Tuning a helical minibinder against a DUF2017 family protein

The target was a DUF2017 family protein from Verrucomicrobiaceae, or possibly one domain of it. Its binding site was a largely helical, hydrophobic surface bordered by charged residues.

Target sequence: MRLTLLKEQELWQLSDMEEVHVELLRQAADDASMTDCPEGRQRLFPSPVPQDQRLREGEFLEDWNEYVTGELDTQFAEDVGTLLADLDGVEIHHTADEEPIDPRYLVKVPLDHAGAWFSSLNQARLMLDLKYALHPDGEHLQLQLDAGLDEGETLHERLAAYMRYEFFALIQEWLVRQVMAADQE

Starting sequence of the 68-residue binder: MSKRNKERLEVLEAMLKAAEKVFDSDNNDELGEKLKKVRKIWDDGDFDDEDWEDILADLLRFLFKEAK

Modelled complex:
Amino acid sequence: MRLTLLKEQELWQLSDMEEVHVELLRQAADDASMTDCPEGRQRLFPSPVPQDQRLREGEFLEDWNEYVTGELDTQFAEDVGTLLADLDGVEIHHTADEEPIDPRYLVKVPLDHAGAWFSSLNQARLMLDLKYALHPDGEHLQLQLDAGLDEGETLHERLAAYMRYEFFALIQEWLVRQVMAADQE
Amino acid sequence: MSKRNKERLEVLEAMLKAAEKVFDSDNNDELGEKLKKVRKIWDDGDFDDEDWEDILADLLRFLFKEAK
Repeated sequence: MRLTLLKEQELWQLSDMEEVHVELLRQAADDASMTDCPEGRQRLFPSPVPQDQRLREGEFLEDWNEYVTGELDTQFAEDVGTLLADLDGVEIHHTADEEPIDPRYLVKVPLDHAGAWFSSLNQARLMLDLKYALHPDGEHLQLQLDAGLDEGETLHERLAAYMRYEFFALIQEWLVRQVMAADQE
Repeated sequence: MSKRNKERLEVLEAMLKAAEKVFDSDNNDELGEKLKKVRKIWDDGDFDDEDWEDILADLLRFLFKEAK
């Protein structure tokens, strides 16, 4: 899989994708859609006041939660919707030198959608981290992966979640370096 | 080795060690070959974003296959 800037067309693209890459990107929308989880909502929509002040600001926090959380939920849902709509444009990628046994895919994305993709991947990573406890308390990762077996989740599920988390992080890094940083020139 | 590559290799080693506990390696020759590839990359210390993407995609393809 490769991410490239098509500056003259005001696009960027993911090319040379296999079916697994397309499935992973669609899975990011599902991972991000866990925003109705209370712990996940707190990470995506942090309170504007420090924890020790929240008891004194209870009426303000209720008003804040009603107005600001509603706007942020809408923005996050729009970002995920943008990702999914762009993925509906996935097409078969043909290289001049290859007769691939398995098809390769590409998707072309407007430059101004890069933020929605970054946001959606970020939401997916935060939800995965919260749901599967991918980064508990600074312990070695090996011990962390082993600890999930007795709590109703399988090591297979935690491995898959961790690998999705890292895959989404890599795409975000590519977006920052190749699309977002190039816009600042 | 850069800090970023060191973190990635730590993550990868932990994932593969955990995978060895879940999957019987005698019944998973594909997993055994992935472990050899990772060990070689670790020993060589030459590791870029394309290597990382390739490894993640290979392992996720394996896990999706086993989940189905």

All structures and the effects of all mutations were inferred by computation rather than measured. Initially, the binder's first helix lay against target Leu141, Leu155, Leu159 and Tyr162, while its third covered target Val20, Leu24, Met163 and Leu170. Each step mutated the running best, the most favorable binder up to that point.

Step 1 made V11I and V22I in the first helix. Binder Val11 had touched target Leu141 and Tyr162, and Val22 target Leu155. Relative to the starting design, the variant was predicted to bind better, and both mutations were kept. Ile11 met target Tyr162 and Glu166, while Ile22 added target His156 and Leu159. The longer side chains probably covered more nonpolar surface.

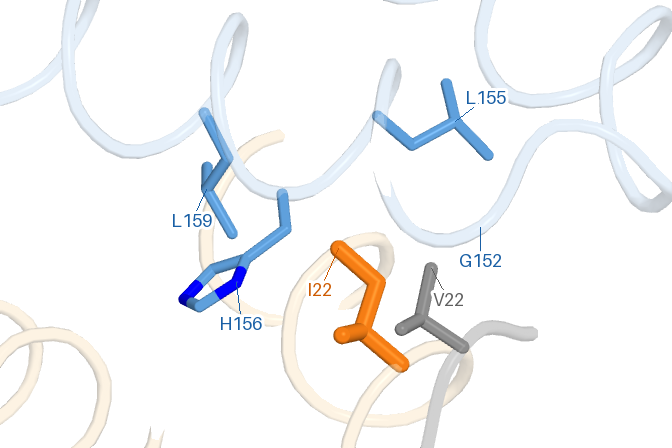
V22I, with the old side chain in gray, the new in orange, and target Leu155, His156 and Leu159 in blue. The close-ups each come from a single predicted structure, whose polar contacts are dashed; the text goes by what most predictions agree on, which may be fewer bonds.

Step 2 combined R8K, A57I, L60F and L63P. Binder Arg8 had paired with target Glu173 and Ala57 had touched target His21, while both leucines lay against target Met163. Under these mutations, predicted affinity went down, and they were dropped. No reliable pose emerged. Proline, which lacks a backbone amide hydrogen, may have disrupted the third helix.

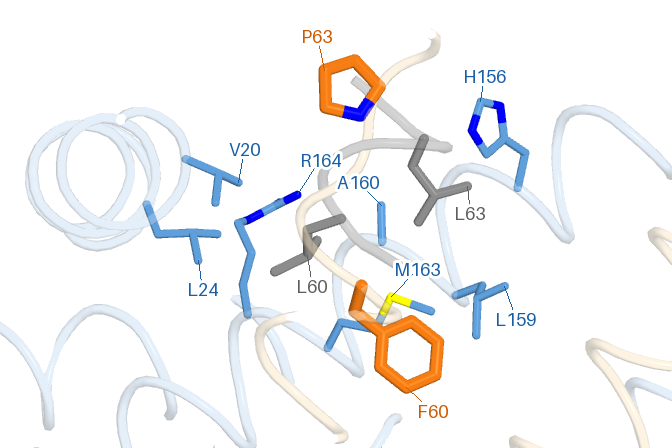
L60F and L63P laid onto the earlier pose, with target Leu24, Leu159 and Met163.

Step 3 introduced A18E, E53Q, L59Y and L60K. Binder Ala18 had touched target Leu145 and Leu159, Glu53 had hydrogen-bonded to target His21, and both leucines had met target Met163. The set greatly weakened computed affinity and was discarded. The binder could not be placed with confidence, plausibly because Glu18 and Lys60 brought charges to hydrophobic contacts.

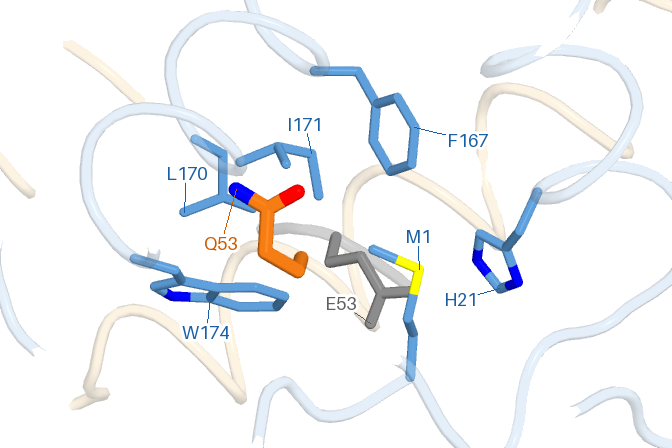
E53Q laid onto the earlier pose, with target Met1, His21 and Leu170.

Step 4 made K17E, S25R, L59V and A67M. Binder Lys17 and Ser25 had lacked steady partners, Leu59 had touched target Met163, and Ala67 had grazed target His156. Modelled binding improved greatly over the running best, and all four were carried forward. Met67 lay against target His156, Leu159, Ala160 and Met163, whereas the other new residues made no lasting contact. The binder shifted, losing salt bridges from its Arg4 and Asp49. Burial of the long, flexible methionine may have outweighed those losses, although it was not tested alone.

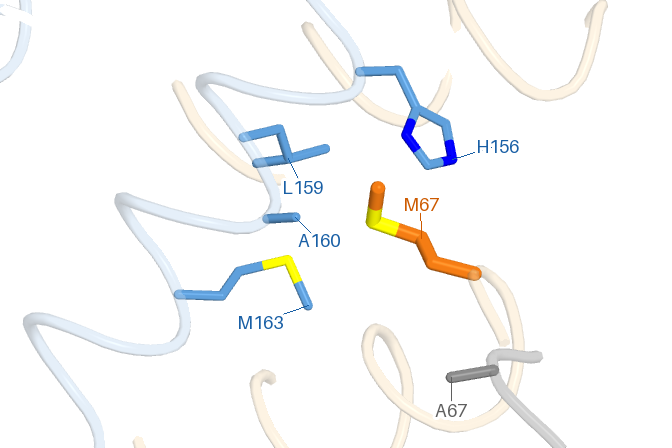
A67M with target His156, Leu159, Ala160 and Met163, the old binder laid onto the new pose.

Step 5 paired N5E with A14K. Binder Asn5 had no regular partner, and Ala14 had rested on target Gln142 and Leu145. Relative to the running best, the pair was expected to bind far worse and was dropped. The pose became uncertain, perhaps because a long, charged lysine suited the alanine's place poorly.

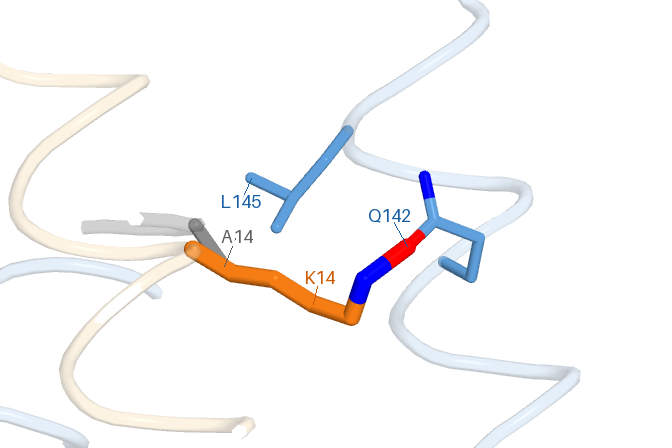
A14K with target Gln142 and Leu145.

Step 6 tried E10D, L56I, L60R and K65Y. Binder Glu10 had brushed target Gln142, Leu56 had touched target Leu170, Leu60 had lain on target Met163, Glu166 and Phe167, and Lys65 had paired with target Glu18. Predicted affinity fell sharply, and none was kept. No dependable pose was found. Burying arginine and giving up a salt bridge were both plausible costs.

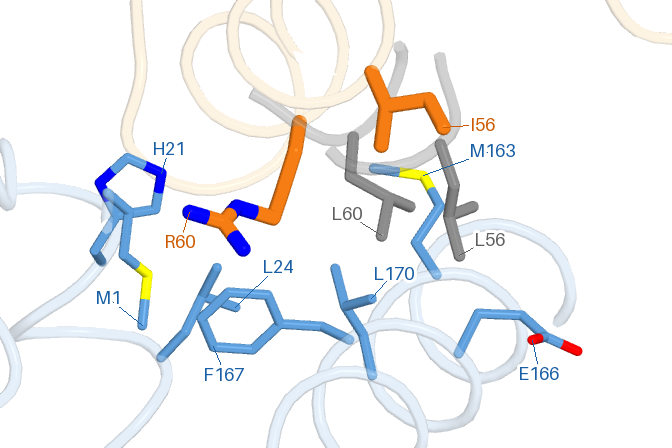
L60R and L56I laid onto the earlier pose, with target Met163, Phe167 and Leu170.

Step 7 made E10S, A57L, F64Y and K65N. Binder Glu10 and Ala57 had made only glancing contacts, Phe64 had sat among target Val20, Leu24, Met163, Arg164 and Phe167, and Lys65 had paired with target Glu18. The set markedly weakened modelled affinity and was rejected. In a shifted pose, Leu57 reached target Phe167 and Leu170, and Tyr64 hydrogen-bonded to target Glu23. These gains apparently did not repay the lost salt bridge and the reduced packing of the ring and first helix.

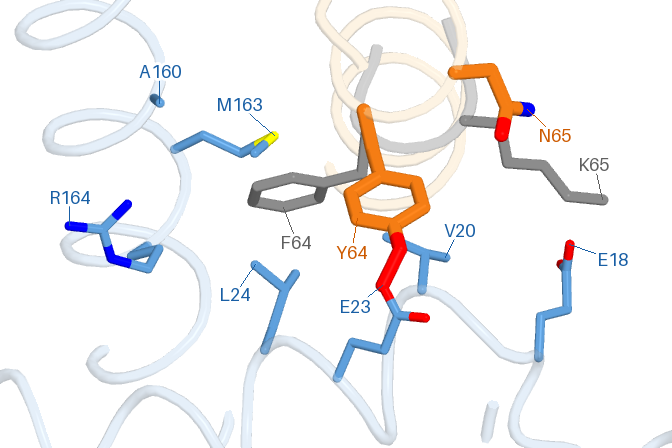
F64Y and K65N with target Glu18, Val20, Glu23 and Met163.

Step 8 combined L56T, L60F, K65L and M67I. The old residues' partners had included target Leu170, Phe167, Glu18 and Ala160, respectively. Computed binding deteriorated badly versus the running best, which stood. Without a trustworthy pose the cause was unclear, though a salt bridge was removed, and β-branched threonine and isoleucine favor helices less than the residues they replaced.

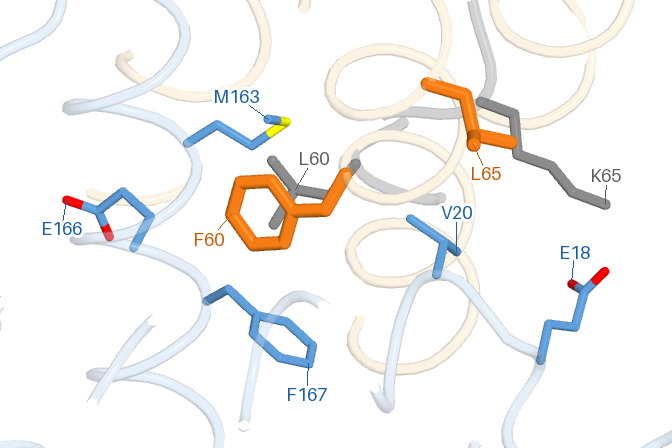
L60F and K65L with target Glu18, Met163 and Phe167.

Step 9 introduced E10M, I22W, E53F and F64D. Binder Glu10 had grazed target Gln142, Ile22 had met target Leu155, His156 and Leu159, Glu53 had bonded to target Trp174 and Arg177, and Phe64 had covered the patch around target Leu24. The variant was predicted to bind far worse than the running best and was set aside. It adopted a different pose, with Phe53 against target Phe167, Leu170 and Ile171, Trp22 against target Gly152 and Leu155, and Met10 and Asp64 disengaged. Aspartate was probably a poor substitute for a ring on that hydrophobic patch.

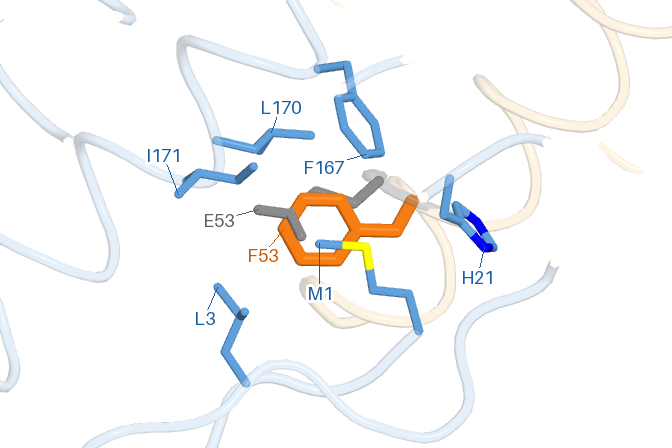
E53F with target Phe167, Leu170 and Ile171, the old binder laid onto the new pose.

Step 10 paired L9A with A14K. Binder Leu9 had made no steady target contact, while Ala14 had touched target Gln142 and Leu145. Expected affinity dropped steeply, and the pair was discarded. No clear pose formed. The parallel with step 5 pointed toward Lys14, though losing Leu9 might also have loosened the binder's fold.

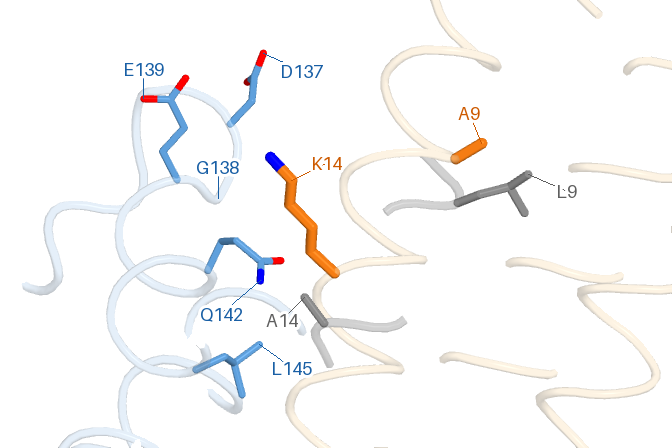
A14K and L9A with target Glu139, Gln142 and Leu145.

Step 11 made M15T, W52Y, L60Y and R61K. Binder Met15 had touched target Leu159, Tyr162 and Met163, and Trp52 had skimmed target Glu166. Binder Leu60 had met target Met163, Glu166 and Phe167, and Arg61 had paired with target Glu18. The set improved predicted affinity and became the running best.

The pose shifted, placing Tyr60 among target Val20, Leu24, Ala160, Met163 and Arg164, much of the surface that binder Phe64 had covered. Tyr52 hydrogen-bonded to target Glu166, Lys61 preserved the salt bridge, and Thr15 still touched target Leu159 and Met163. Binder Arg4 also regained target Glu173. Broad aromatic packing and the added polar bonds may have shared the credit.

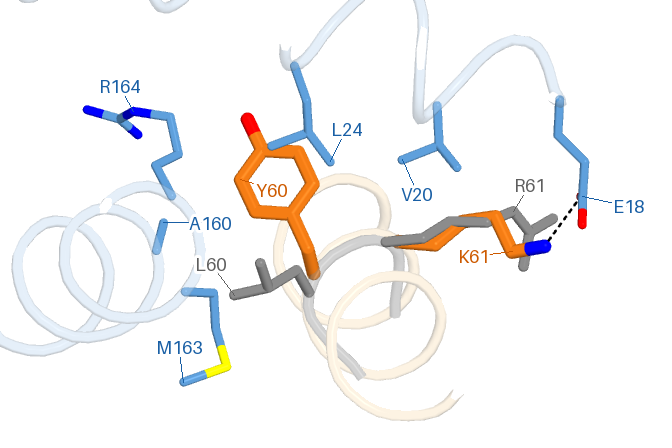
L60Y and R61K with target Glu18, Val20, Leu24 and Met163, the old binder laid onto the new pose.

Step 12 tried L12V, A14G, D49E and Y60R. Binder Leu12 and Ala14 had lightly touched target Met163 and Leu145, respectively, Asp49 had bonded to target Trp174 and Arg177, and Tyr60 had covered the patch around target Leu24. Modelled binding deteriorated severely versus the running best, which was retained. The pose was unresolved. Arginine probably suited the patch poorly, and glycine may have destabilized the first helix.

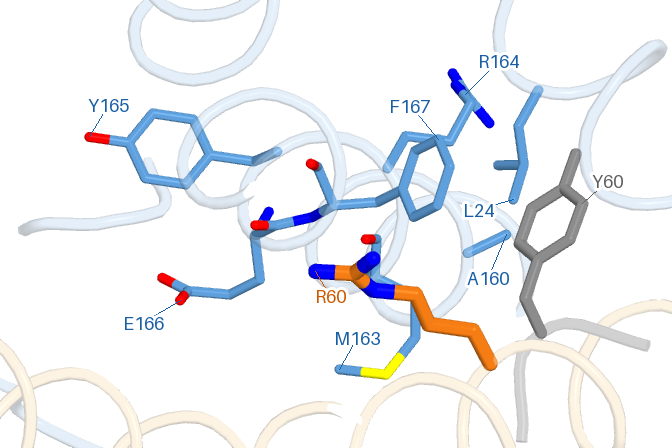
Y60R laid onto the earlier pose, with target Leu24, Met163 and Arg164.

Step 13 combined A14K and K61R. Binder Ala14 had grazed target Leu145, and Lys61 had engaged target Glu18 and Val20. Relative to the running best, the pair was expected to bind far worse and was dropped. Arg61 kept both partners, but Lys14 found none, and binder Thr15 and Leu63 lost target Leu159 and His156, respectively. Since earlier running bests had carried Arg61, Lys14 was the likelier cause.

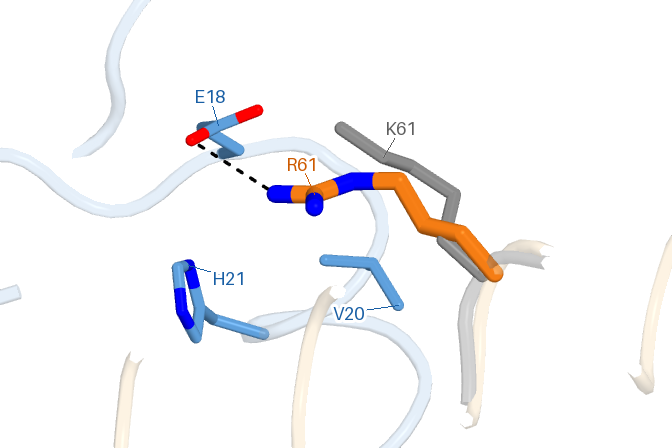
K61R with target Glu18, Val20 and His21.

Step 14 made T15V, K21M, F23Y and L56F. Binder Thr15 and Leu56 had both touched target Met163, Lys21 had paired with target Asp146, and Phe23, in a loop, had rested on target His156. Computed affinity went down sharply, and the set was rejected. Val15 kept the threonine's contacts, Tyr23 hydrogen-bonded to target His156, and Phe56 reached target Phe167. Losing the salt bridge at position 21 and the bond from binder Tyr52 to target Glu166 probably mattered more.

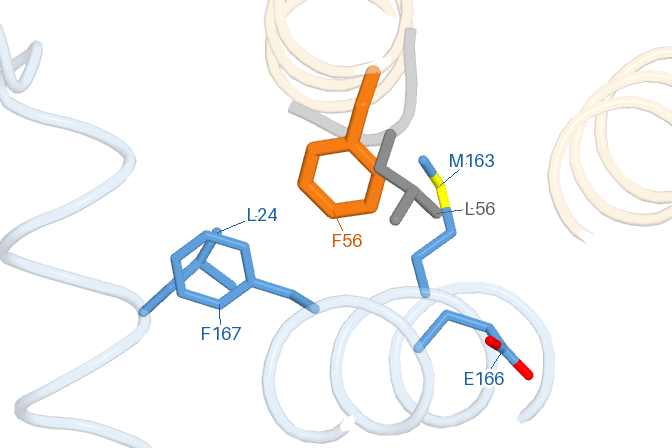
L56F with target Met163, Glu166 and Phe167.

Step 15 introduced L12Q, E53N, K61R and M67F. Binder Leu12 had brushed target Met163, Glu53 and Lys61 had bonded to target His21 and Glu18, respectively, and Met67 had touched target His156 and Ala160. The mutations greatly weakened predicted affinity and were not kept. No convincing pose remained to explain this, though asparagine may have been too short to replace the glutamate.

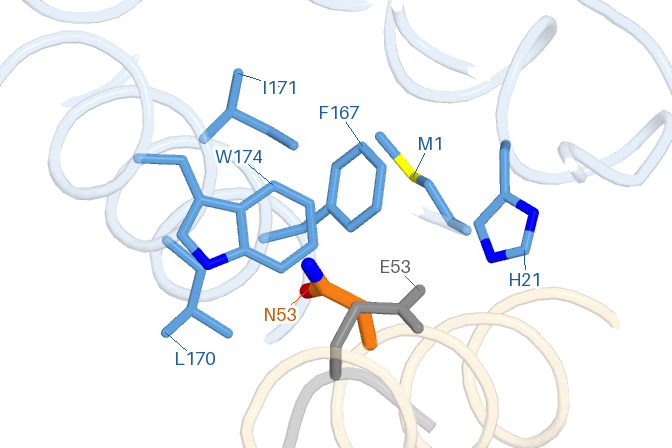
E53N with target Met1, His21 and Trp174.

Step 16 combined R4H, A14N, E53N and E66R. Binder Arg4 had paired with target Glu173, Glu53 had contacted target Met1, His21, Leu170 and Trp174, and Ala14 and Glu66 had made marginal contacts. Expected binding fell far below that of the running best, which stood. Placement was uncertain, possibly because shorter side chains at positions 4 and 53 broke two polar links at once.

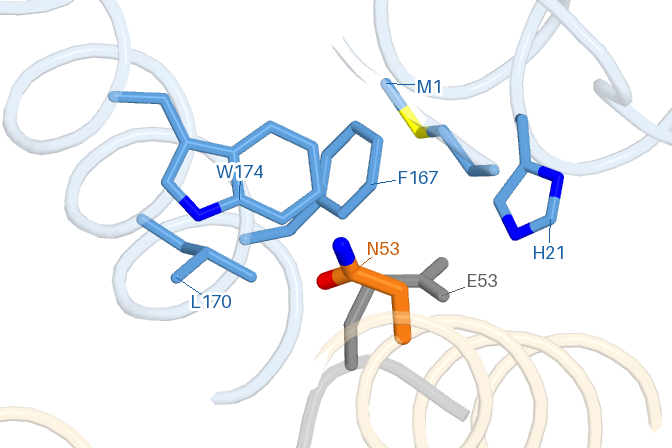
E53N with target His21, Leu170 and Trp174.

Step 17 made A18S, E53K, L56E and A57K. Binder Ala18 had touched target Leu145 and Leu159, Glu53 and Ala57 had met target His21, and Leu56 had lain on target Met163 and Glu166. The variant was predicted to bind far worse than the running best and was discarded. It had no well-defined pose. Glu56 may have been repelled by target Glu166, and Lys53 by target Arg177.

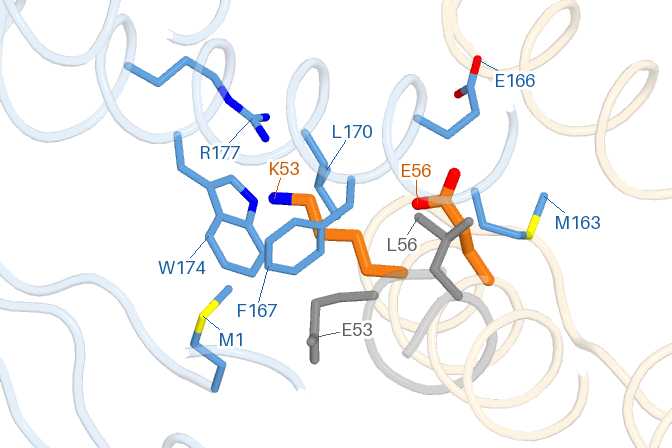
E53K and L56E laid onto the earlier pose, with target Met163, Glu166 and Arg177.

The best design overall came from step 11 and was predicted to bind far better than the start, with a confidently modelled interface. It carried V11I, M15T, K17E, V22I, S25R, W52Y, L59V, L60Y, R61K and A67M.

Final sequence: MSKRNKERLEILEATLEAAEKIFDRDNNDELGEKLKKVRKIWDDGDFDDEDYEDILADVYKFLFKEMK

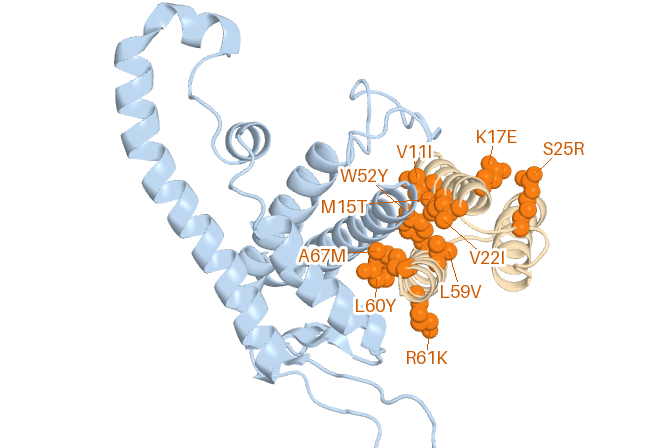
The final complex, with the target in pale blue, the binder in pale orange and the mutated side chains as orange spheres.

The predictions favored a binder that covered target Leu24, Leu155, Leu159, Ala160, Tyr162 and Met163 with uncharged side chains: isoleucine at binder positions 11 and 22, leucine at 56 and 63, tyrosine at 60 and methionine at 67, with small alanines at 14 and 18. Around this center they favored polar links from binder Arg4 and Arg8 to target Glu173, Lys21 to target Asp146, Asp49 to target Arg177, Tyr52 to target Glu166, Glu53 to target His21 and Lys61 to target Glu18. They disfavored variants with charge at binder positions 14, 18, 56, 60 or 64, proline in the third helix, or a replacement for Glu53. Because mutations always came in groups, each preference remained an inference.